# A helical minibinder against a bacterial 3'-5' exoribonuclease

The target is a 3'-5' exoribonuclease from candidate phyla bacteria, possibly one domain of the full protein.

Target sequence: MTFKPFTDNIIFYDTEFSSLDPYKGEIISIGAVKMNGEEFYCELEFDGEYSDWVKENLLYTLTAPKVSRAEAQELLLEFVGPNKPYMLAYVNQFDTIYTHKLFGGREVDRSPFYWLPLDFASVLVGLGYNPEVFKADDYTKLAKELGVPIKTGHTHNALDDAKFLREIYLALITKR

Starting design, a 70-residue minibinder: MASNLTPEERRRTESLFGFHAQLNAELVKLIQQIQADDDDDDDEKARRKFEEFERRMKEEFQKLVAELNQ

In silico complex, binder last:
């Protein structure tokens, strides 16, 4: 059984954030790729506390000029457009909730995305893939199982991760 | 802008994580149901299953939003 898509109105989405502590964490970078391959990337100003893991493993990868959080909202709204695409992210809880915090804080429906996010990890579990694949920062095993060219090493660049997610998705829906 | 949340913002965040956990569990079930329909599968049957899933989750989401906006 292959996964059959119900729509092509999807944006492949990945974020990096300052902490897994949901009371302190906020988005610090956004990567997004449309179904047609159009790309978006920004790094956001943040003046709160970073977790130790973020300090050690993520911050050195964030080398682009930062935009304000308000500017990030405007840029992402412009990229996403008015058609309310589904946000598709791998293990999407933090991506979804932290994006919601970015756009509204108090208003759940200010996001440019359709209200229903899609968790690609859940799709993969439903298709019978091993949960360990979903917890690894390295997607090499999943890429091998789907026949996607393996990129070397782990990346914490949200755009690179969103692009890889799109490649895995396309491999999944074209495999019969 | 600090990442510290008010008590109300903390409750909102916890409720959203709870909803998304429920949503993702239901998505797993949906994909398992679609997968179990064997390969004569037509896109229309899968679409109807997805629409029913969406309808059920929309009711839960609207309830959550109403509670959070009190």
């Amino acid at each position: 059984m292959t996964f059959k898509p119900f729509t092509d109105n999807i944006i492949f989405y990945d974020t990096e954030f300052s902490s897994l502590d949901p009371y302190k964490g906020e988005i610090i970078s956004i990567g997004a790729v449309k179904m047609n391959g159009e790309e978006f990337y920004c790094e956001l100003e943040f003046d709160g506390e970073y977790s130790d893991w973020v300090k050690e493993n993520l911050l050195y990868t964030l080398t682009a000029p930062k935009v304000s959080r308000a500017e990030a909202q405007e840029l992402l709204l412009e990229f996403v457009g008015p058609n309310k695409p589904y946000m598709l992210a791998y293990v999407n809880q933090f991506d979804t909730i932290y994006t919601h915090k970015l756009f509204g804080g108090r208003e759940v429906d200010r996001s440019p995305f359709y209200w229903l996010p899609l968790d690609f990890a859940s799709v993969l579990v439903g298709l019978g893939y091993n949960p360990e694949v979903f917890k690894a920062d390295d997607y090499t095993k999943l890429a091998k199982e789907l026949g996607v060219p393996i990129k070397t090493g782990h990346t914490h660049n949200a755009l690179d991760d969103a692009k890889f997610l799109r490649e895995i998705y396309l491999a999944l829906i074209t495999k019969r | 802008m600090a990442s510290n949340l008010t008590p109300e913002e903390r409750r909102r965040t916890e409720s959203l994580f709870g909803f998304h956990a429920q949503l993702n569990a239901e998505l797993v079930k949906l994909i398992q149901q679609i997968q179990a329909d064997d390969d004569d599968d037509d896109d229309e049957k899968a679409r109807r299953k997805f629409e029913e899933f969406e309808r059920r989750m929309k009711e839960e989401f609207q309830k959550l939003v109403a509670e959070l906006n009190q």

All structures and binding outcomes here are computed predictions, and experiments might show otherwise.

The binder lays two helices across the target. Helix 1 runs from the target's Tyr23, past Gln93 and Ile97, to the segment from Ser122 to Leu127, presenting Phe17, His20, Asn24 and Ile31 along the way. Helix 2 sets Phe50 against the target's Phe6 and Tyr86, then follows a target loop containing Tyr114, Trp115 and Leu116. Each variant is compared with the parent sequence, meaning the best design up to that point.

## A21V

Versus the starting design, A21V is predicted to bind better, and it is carried forward. Alanine and valine at this helix 1 position both only graze the target's Gln93. Valine offers more nonpolar surface, but binder Thr13 and Phe17 each give up an interaction, so the contacts do not explain the gain.

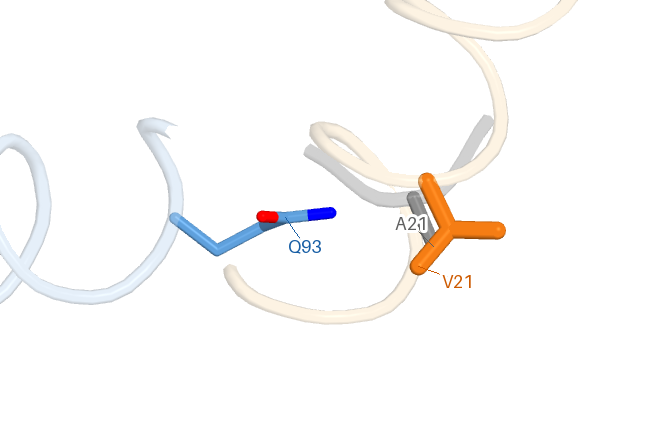
A21V beside Gln93, with the old side chain gray, the new one orange and the target in blue. Here and below, any dashes link polar atoms that lie close in one sampled model; the text follows the consensus of the predictions, so the two can differ.

## F61Y

Computed against the parent sequence, F61Y is positive for binding and is kept. Phenylalanine on helix 2 touches the target's Val108 and Trp115, whereas tyrosine retains only Trp115. Binder Phe19 now meets that tryptophan too. A ring with a polar tip may suit this edge of the interface, although the hydroxyl shows no hydrogen bond to the target.

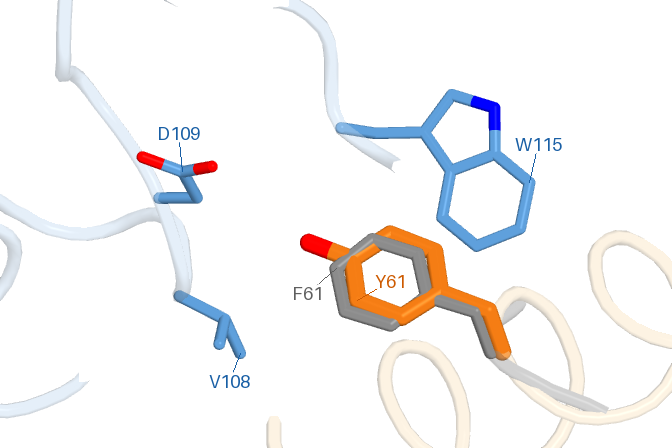
F61Y with target residues Val108, Asp109 and Trp115.

## E54R

With E54R, the predicted interaction is undermined, and the parent sequence stands. Glutamate on helix 2 hydrogen-bonds to the target's Tyr86 and Tyr114. Arginine still lies against Tyr114 and Leu116 but bonds only to Tyr86. Exchanging a hydrogen-bond acceptor for a long, positively charged donor probably makes a poorer match for Tyr114.

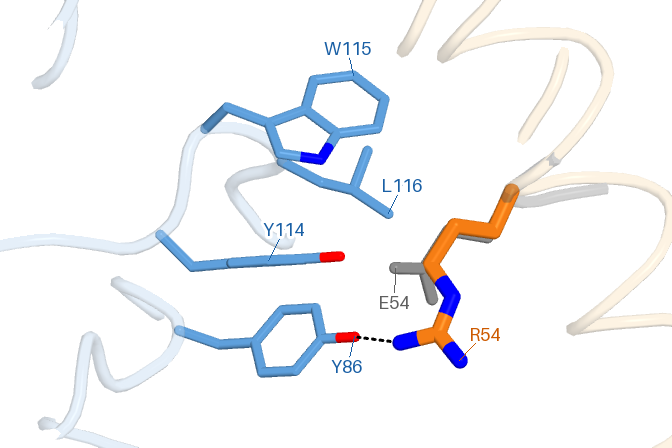
E54R among the target's Tyr86, Tyr114, Trp115 and Leu116.

## D43K

Versus the parent sequence, D43K is predicted to bind far worse and is dropped. Asp43, on helix 2, lightly contacts the target's Lys4, while lysine finds no lasting partner. The charge reversal plausibly turns attraction into repulsion, which can act without close contact.

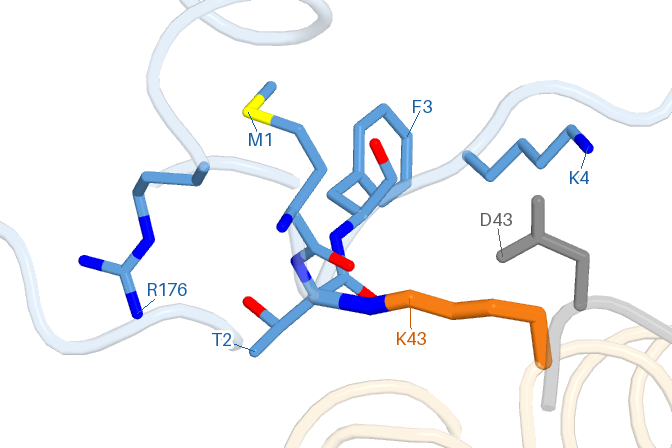
D43K with the target's Met1 through Lys4 and Arg176.

## E54D

The computed effect of E54D on binding is positive, and the mutation joins the parent sequence. The shorter aspartate keeps the hydrogen bond to the target's Tyr114 and trades the one to Tyr86 for one to Trp115. It stays against Leu116, and binder Met57 settles onto Trp115. Holding the same charge closer to the helix seems to fit this target loop better.

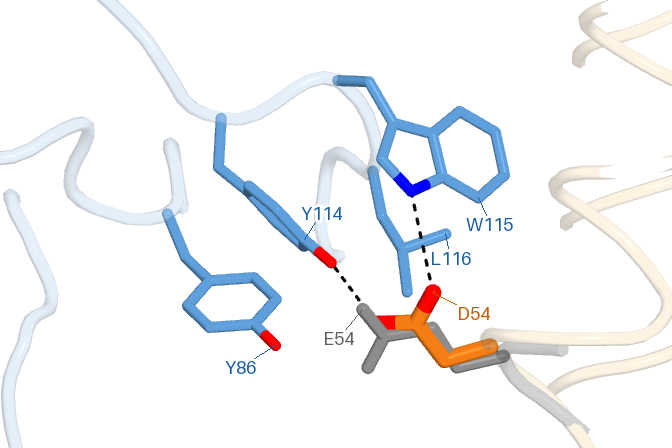
E54D with target residues Tyr86, Tyr114, Trp115 and Leu116.

## V28A

V28A leaves the modelled interaction essentially undisturbed and is not adopted. Alanine on helix 1 reaches the target's Ser122 and Val125 just as valine does, suggesting that the extra methyl groups add little. A salt bridge between binder Asp43 and target Lys4 also disappears without evident cost.

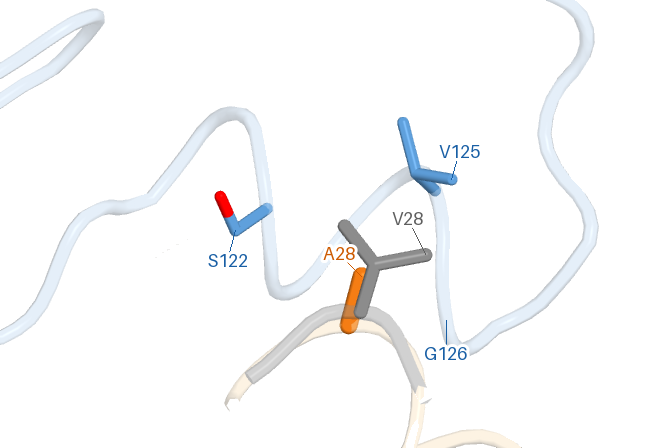
V28A facing the target's Ser122, Val125 and Gly126.

## F17Y

Compared with the parent sequence, F17Y is expected to bind better, and it is retained. On helix 1, phenylalanine contacts the target's Pro22, Gln93, Phe94 and Ile97, while tyrosine keeps only Gln93 and Phe94. Elsewhere, binder Glu8 forms a salt bridge with target Arg106, and binder His20 and Ile31 reach Gln93 and Val123 respectively. The benefit may therefore come from how the whole helix sits.

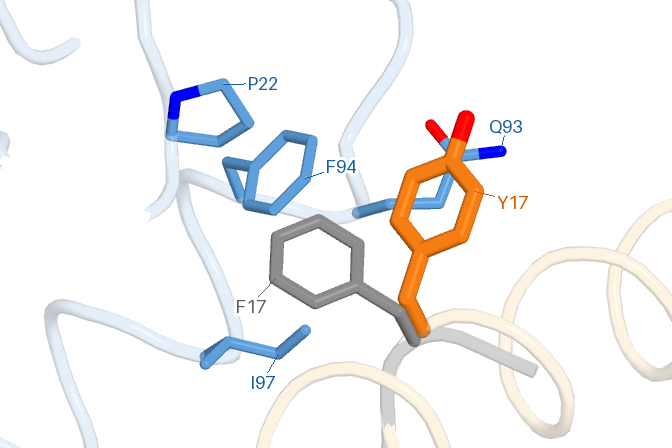
F17Y with the target's Pro22, Gln93, Phe94 and Ile97.

## Y61F

Computed against the parent sequence, the reversion Y61F is negative for binding, so tyrosine stays. Phenylalanine regains the target's Val108 alongside Trp115, but helix 1 loses several interactions, including the salt bridge to target Arg106. The hydroxyl is thus favored in two sequence backgrounds, possibly through an indirect effect on placement.

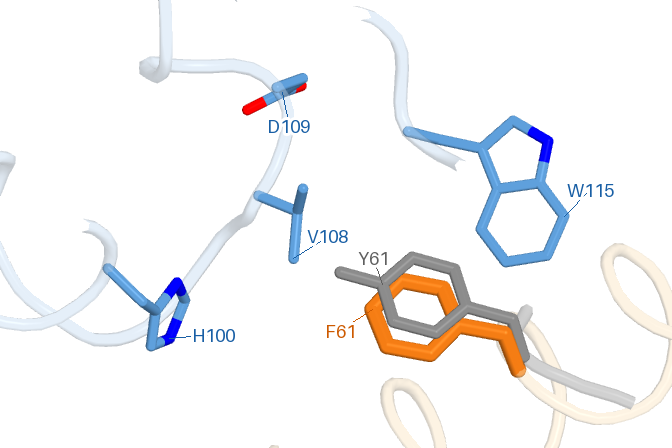
Y61F near target residues His100, Val108, Asp109 and Trp115.

## K58Q

K58Q weakens the predicted interaction and is set aside. Both side chains rest on the target's Trp115 from helix 2, so the direct contact does not explain the difference. Lysine's positive charge may interact favorably with the aromatic ring. The distant salt bridge from binder Glu8 to target Arg106 is also lost.

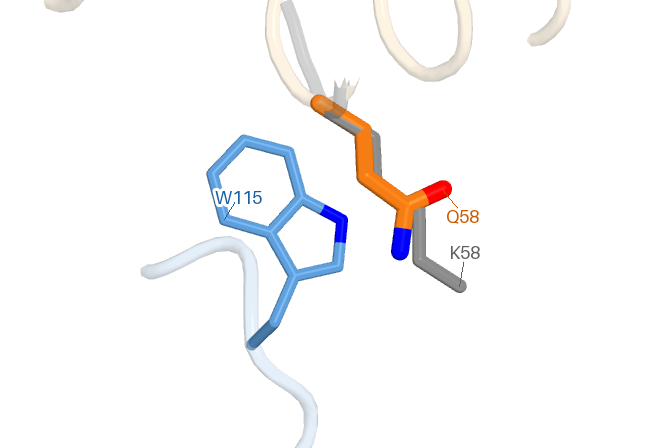
K58Q beside the target's Trp115.

## F53V

Versus the parent sequence, F53V binds far worse in the prediction and is discarded. Phenylalanine extends from helix 2 to the target's Leu116, whereas valine makes no stable contact with the target. The small, branched side chain probably leaves a gap in the hydrophobic packing, and it is also less suited to a helix.

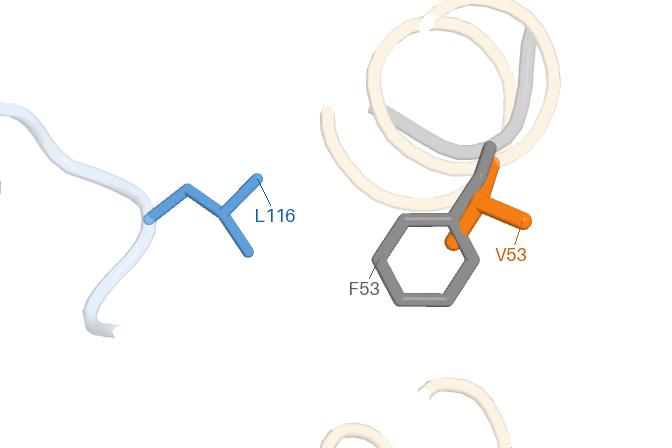
F53V beside the target's Leu116.

## N24Q

The computed outcome of N24Q is strongly negative for binding, and asparagine remains. From helix 1, Asn24 hydrogen-bonds to the target's Asn92. Glutamine bonds to Gln93 instead, while the contact with Asp119 and the backbone hydrogen bond involving Ser122 persist. Because the amide group is unchanged, its reach appears to be what matters.

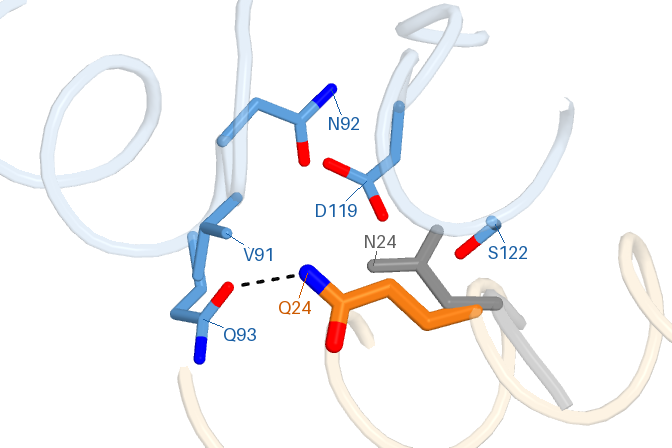
N24Q among the target's Asn92, Gln93, Asp119 and Ser122.

## Y17Q

With Y17Q, the modelled interaction is severely undermined, so the parent sequence is unchanged. Glutamine leaves the target's Gln93 and Phe94 and touches Ile97 instead. Tyrosine and phenylalanine both cover that pair, which suggests that the site needs a broad aromatic face and that polarity alone cannot replace it.

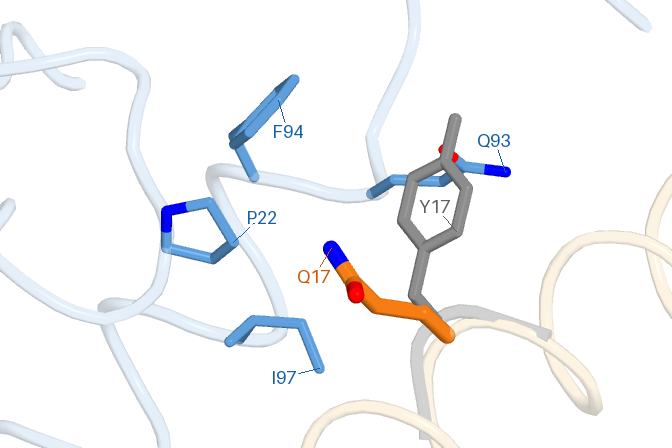
Y17Q with target residues Pro22, Gln93, Phe94 and Ile97.

## D40E

Relative to the parent sequence, D40E is predicted to bind about equally well and is not taken forward. Aspartate in the loop between the helices has no persistent target partner, while glutamate gains a backbone hydrogen bond with the target's Lys4. Such a bond may be worth little in a flexible loop where water competes for it.

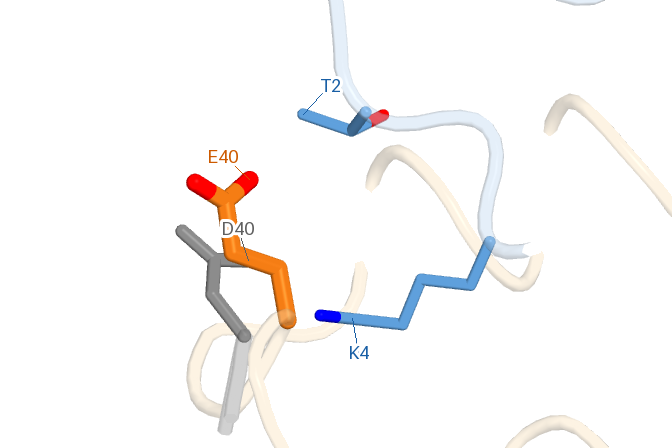
D40E near the target's Thr2 and Lys4.

## H20M

Computed against the parent sequence, H20M is strongly negative for binding and is rejected. Histidine on helix 1 nestles among the target's Gln93, Thr96, Ile97 and Pro117. Methionine keeps all but Ile97, and binder Val21 and Ile31 lose contact with target Gln93 and Val123. A flexible chain seems a poor substitute for a flat, polar ring in this partly polar site.

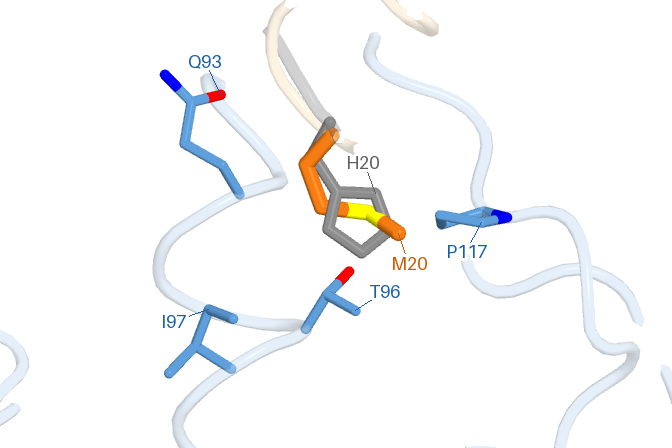
H20M among target residues Gln93, Thr96, Ile97 and Pro117.

## D54G

D54G greatly weakens the predicted interaction, and aspartate is kept. Glycine forfeits the hydrogen bonds to the target's Tyr114 and Trp115 and the packing against Leu116, leaving only a glancing contact with Trp115. Those losses probably account for much of the drop, and glycine's flexibility may also loosen helix 2.

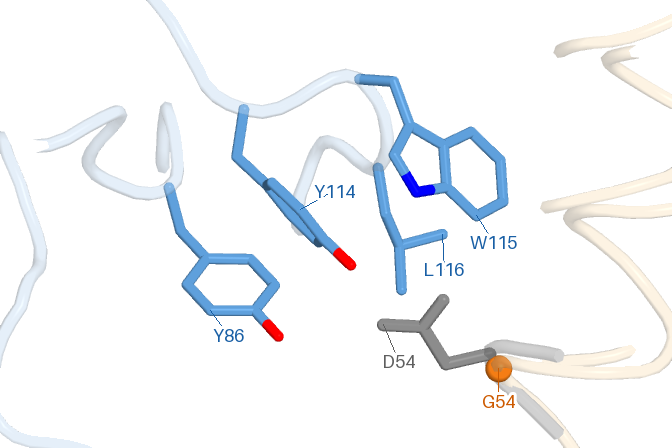
D54G with the target's Tyr86, Tyr114, Trp115 and Leu116.

## F50I

Versus the parent sequence, F50I is predicted to bind far worse and is not kept. Phenylalanine on helix 2 fills a hydrophobic patch formed by the target's Phe6, Tyr86, Leu116 and Leu118. The isoleucine variant cannot be placed reliably, so its contacts are unknown. A shorter, branched side chain presumably cannot span the patch.

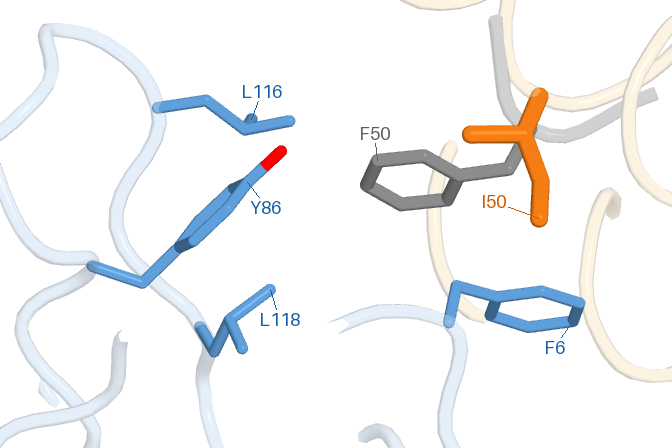
F50I with target residues Phe6, Tyr86, Leu116 and Leu118.

## F17Y+A21V+E54D+F61Y

The best design overall carries F17Y+A21V+E54D+F61Y. It is predicted to bind far better than the starting design, and its interface is modelled with confidence.

Final sequence: MASNLTPEERRRTESLYGFHVQLNAELVKLIQQIQADDDDDDDEKARRKFEEFDRRMKEEYQKLVAELNQ

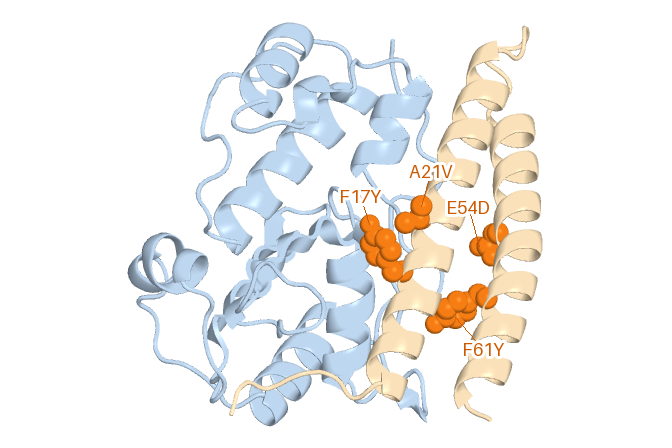
The final complex, with the target pale blue, the binder pale orange and the side chains that differ from the start as orange spheres.

## What the target wants from a binder

On helix 1, the predictions favor an aromatic ring at position 17, preferably tyrosine, against the target's Gln93 and Phe94. They also favor histidine at 20 and the short amide of asparagine at 24, which reaches target Asn92. Valine is preferred to alanine at 21 for unclear reasons, while either serves at 28.

On helix 2, they favor large hydrophobic rings at 50 and 53 around the target's Leu116, and a short acid at 54 that hydrogen-bonds to Tyr114 and Trp115. Binder Lys58 and Tyr61 are the preferred neighbors of that tryptophan. Near the target's Lys4, aspartate is favored over lysine at 43, while loop position 40 accepts either acid.

The changes to avoid, according to the predictions, are removing the rings at 17, 20, 50 or 53, lengthening the amide at 24, placing positive charge at 43 or 54, and stripping away the side chain at 54. The modelled gains all come from modest adjustments of size or polarity at positions that already face the target.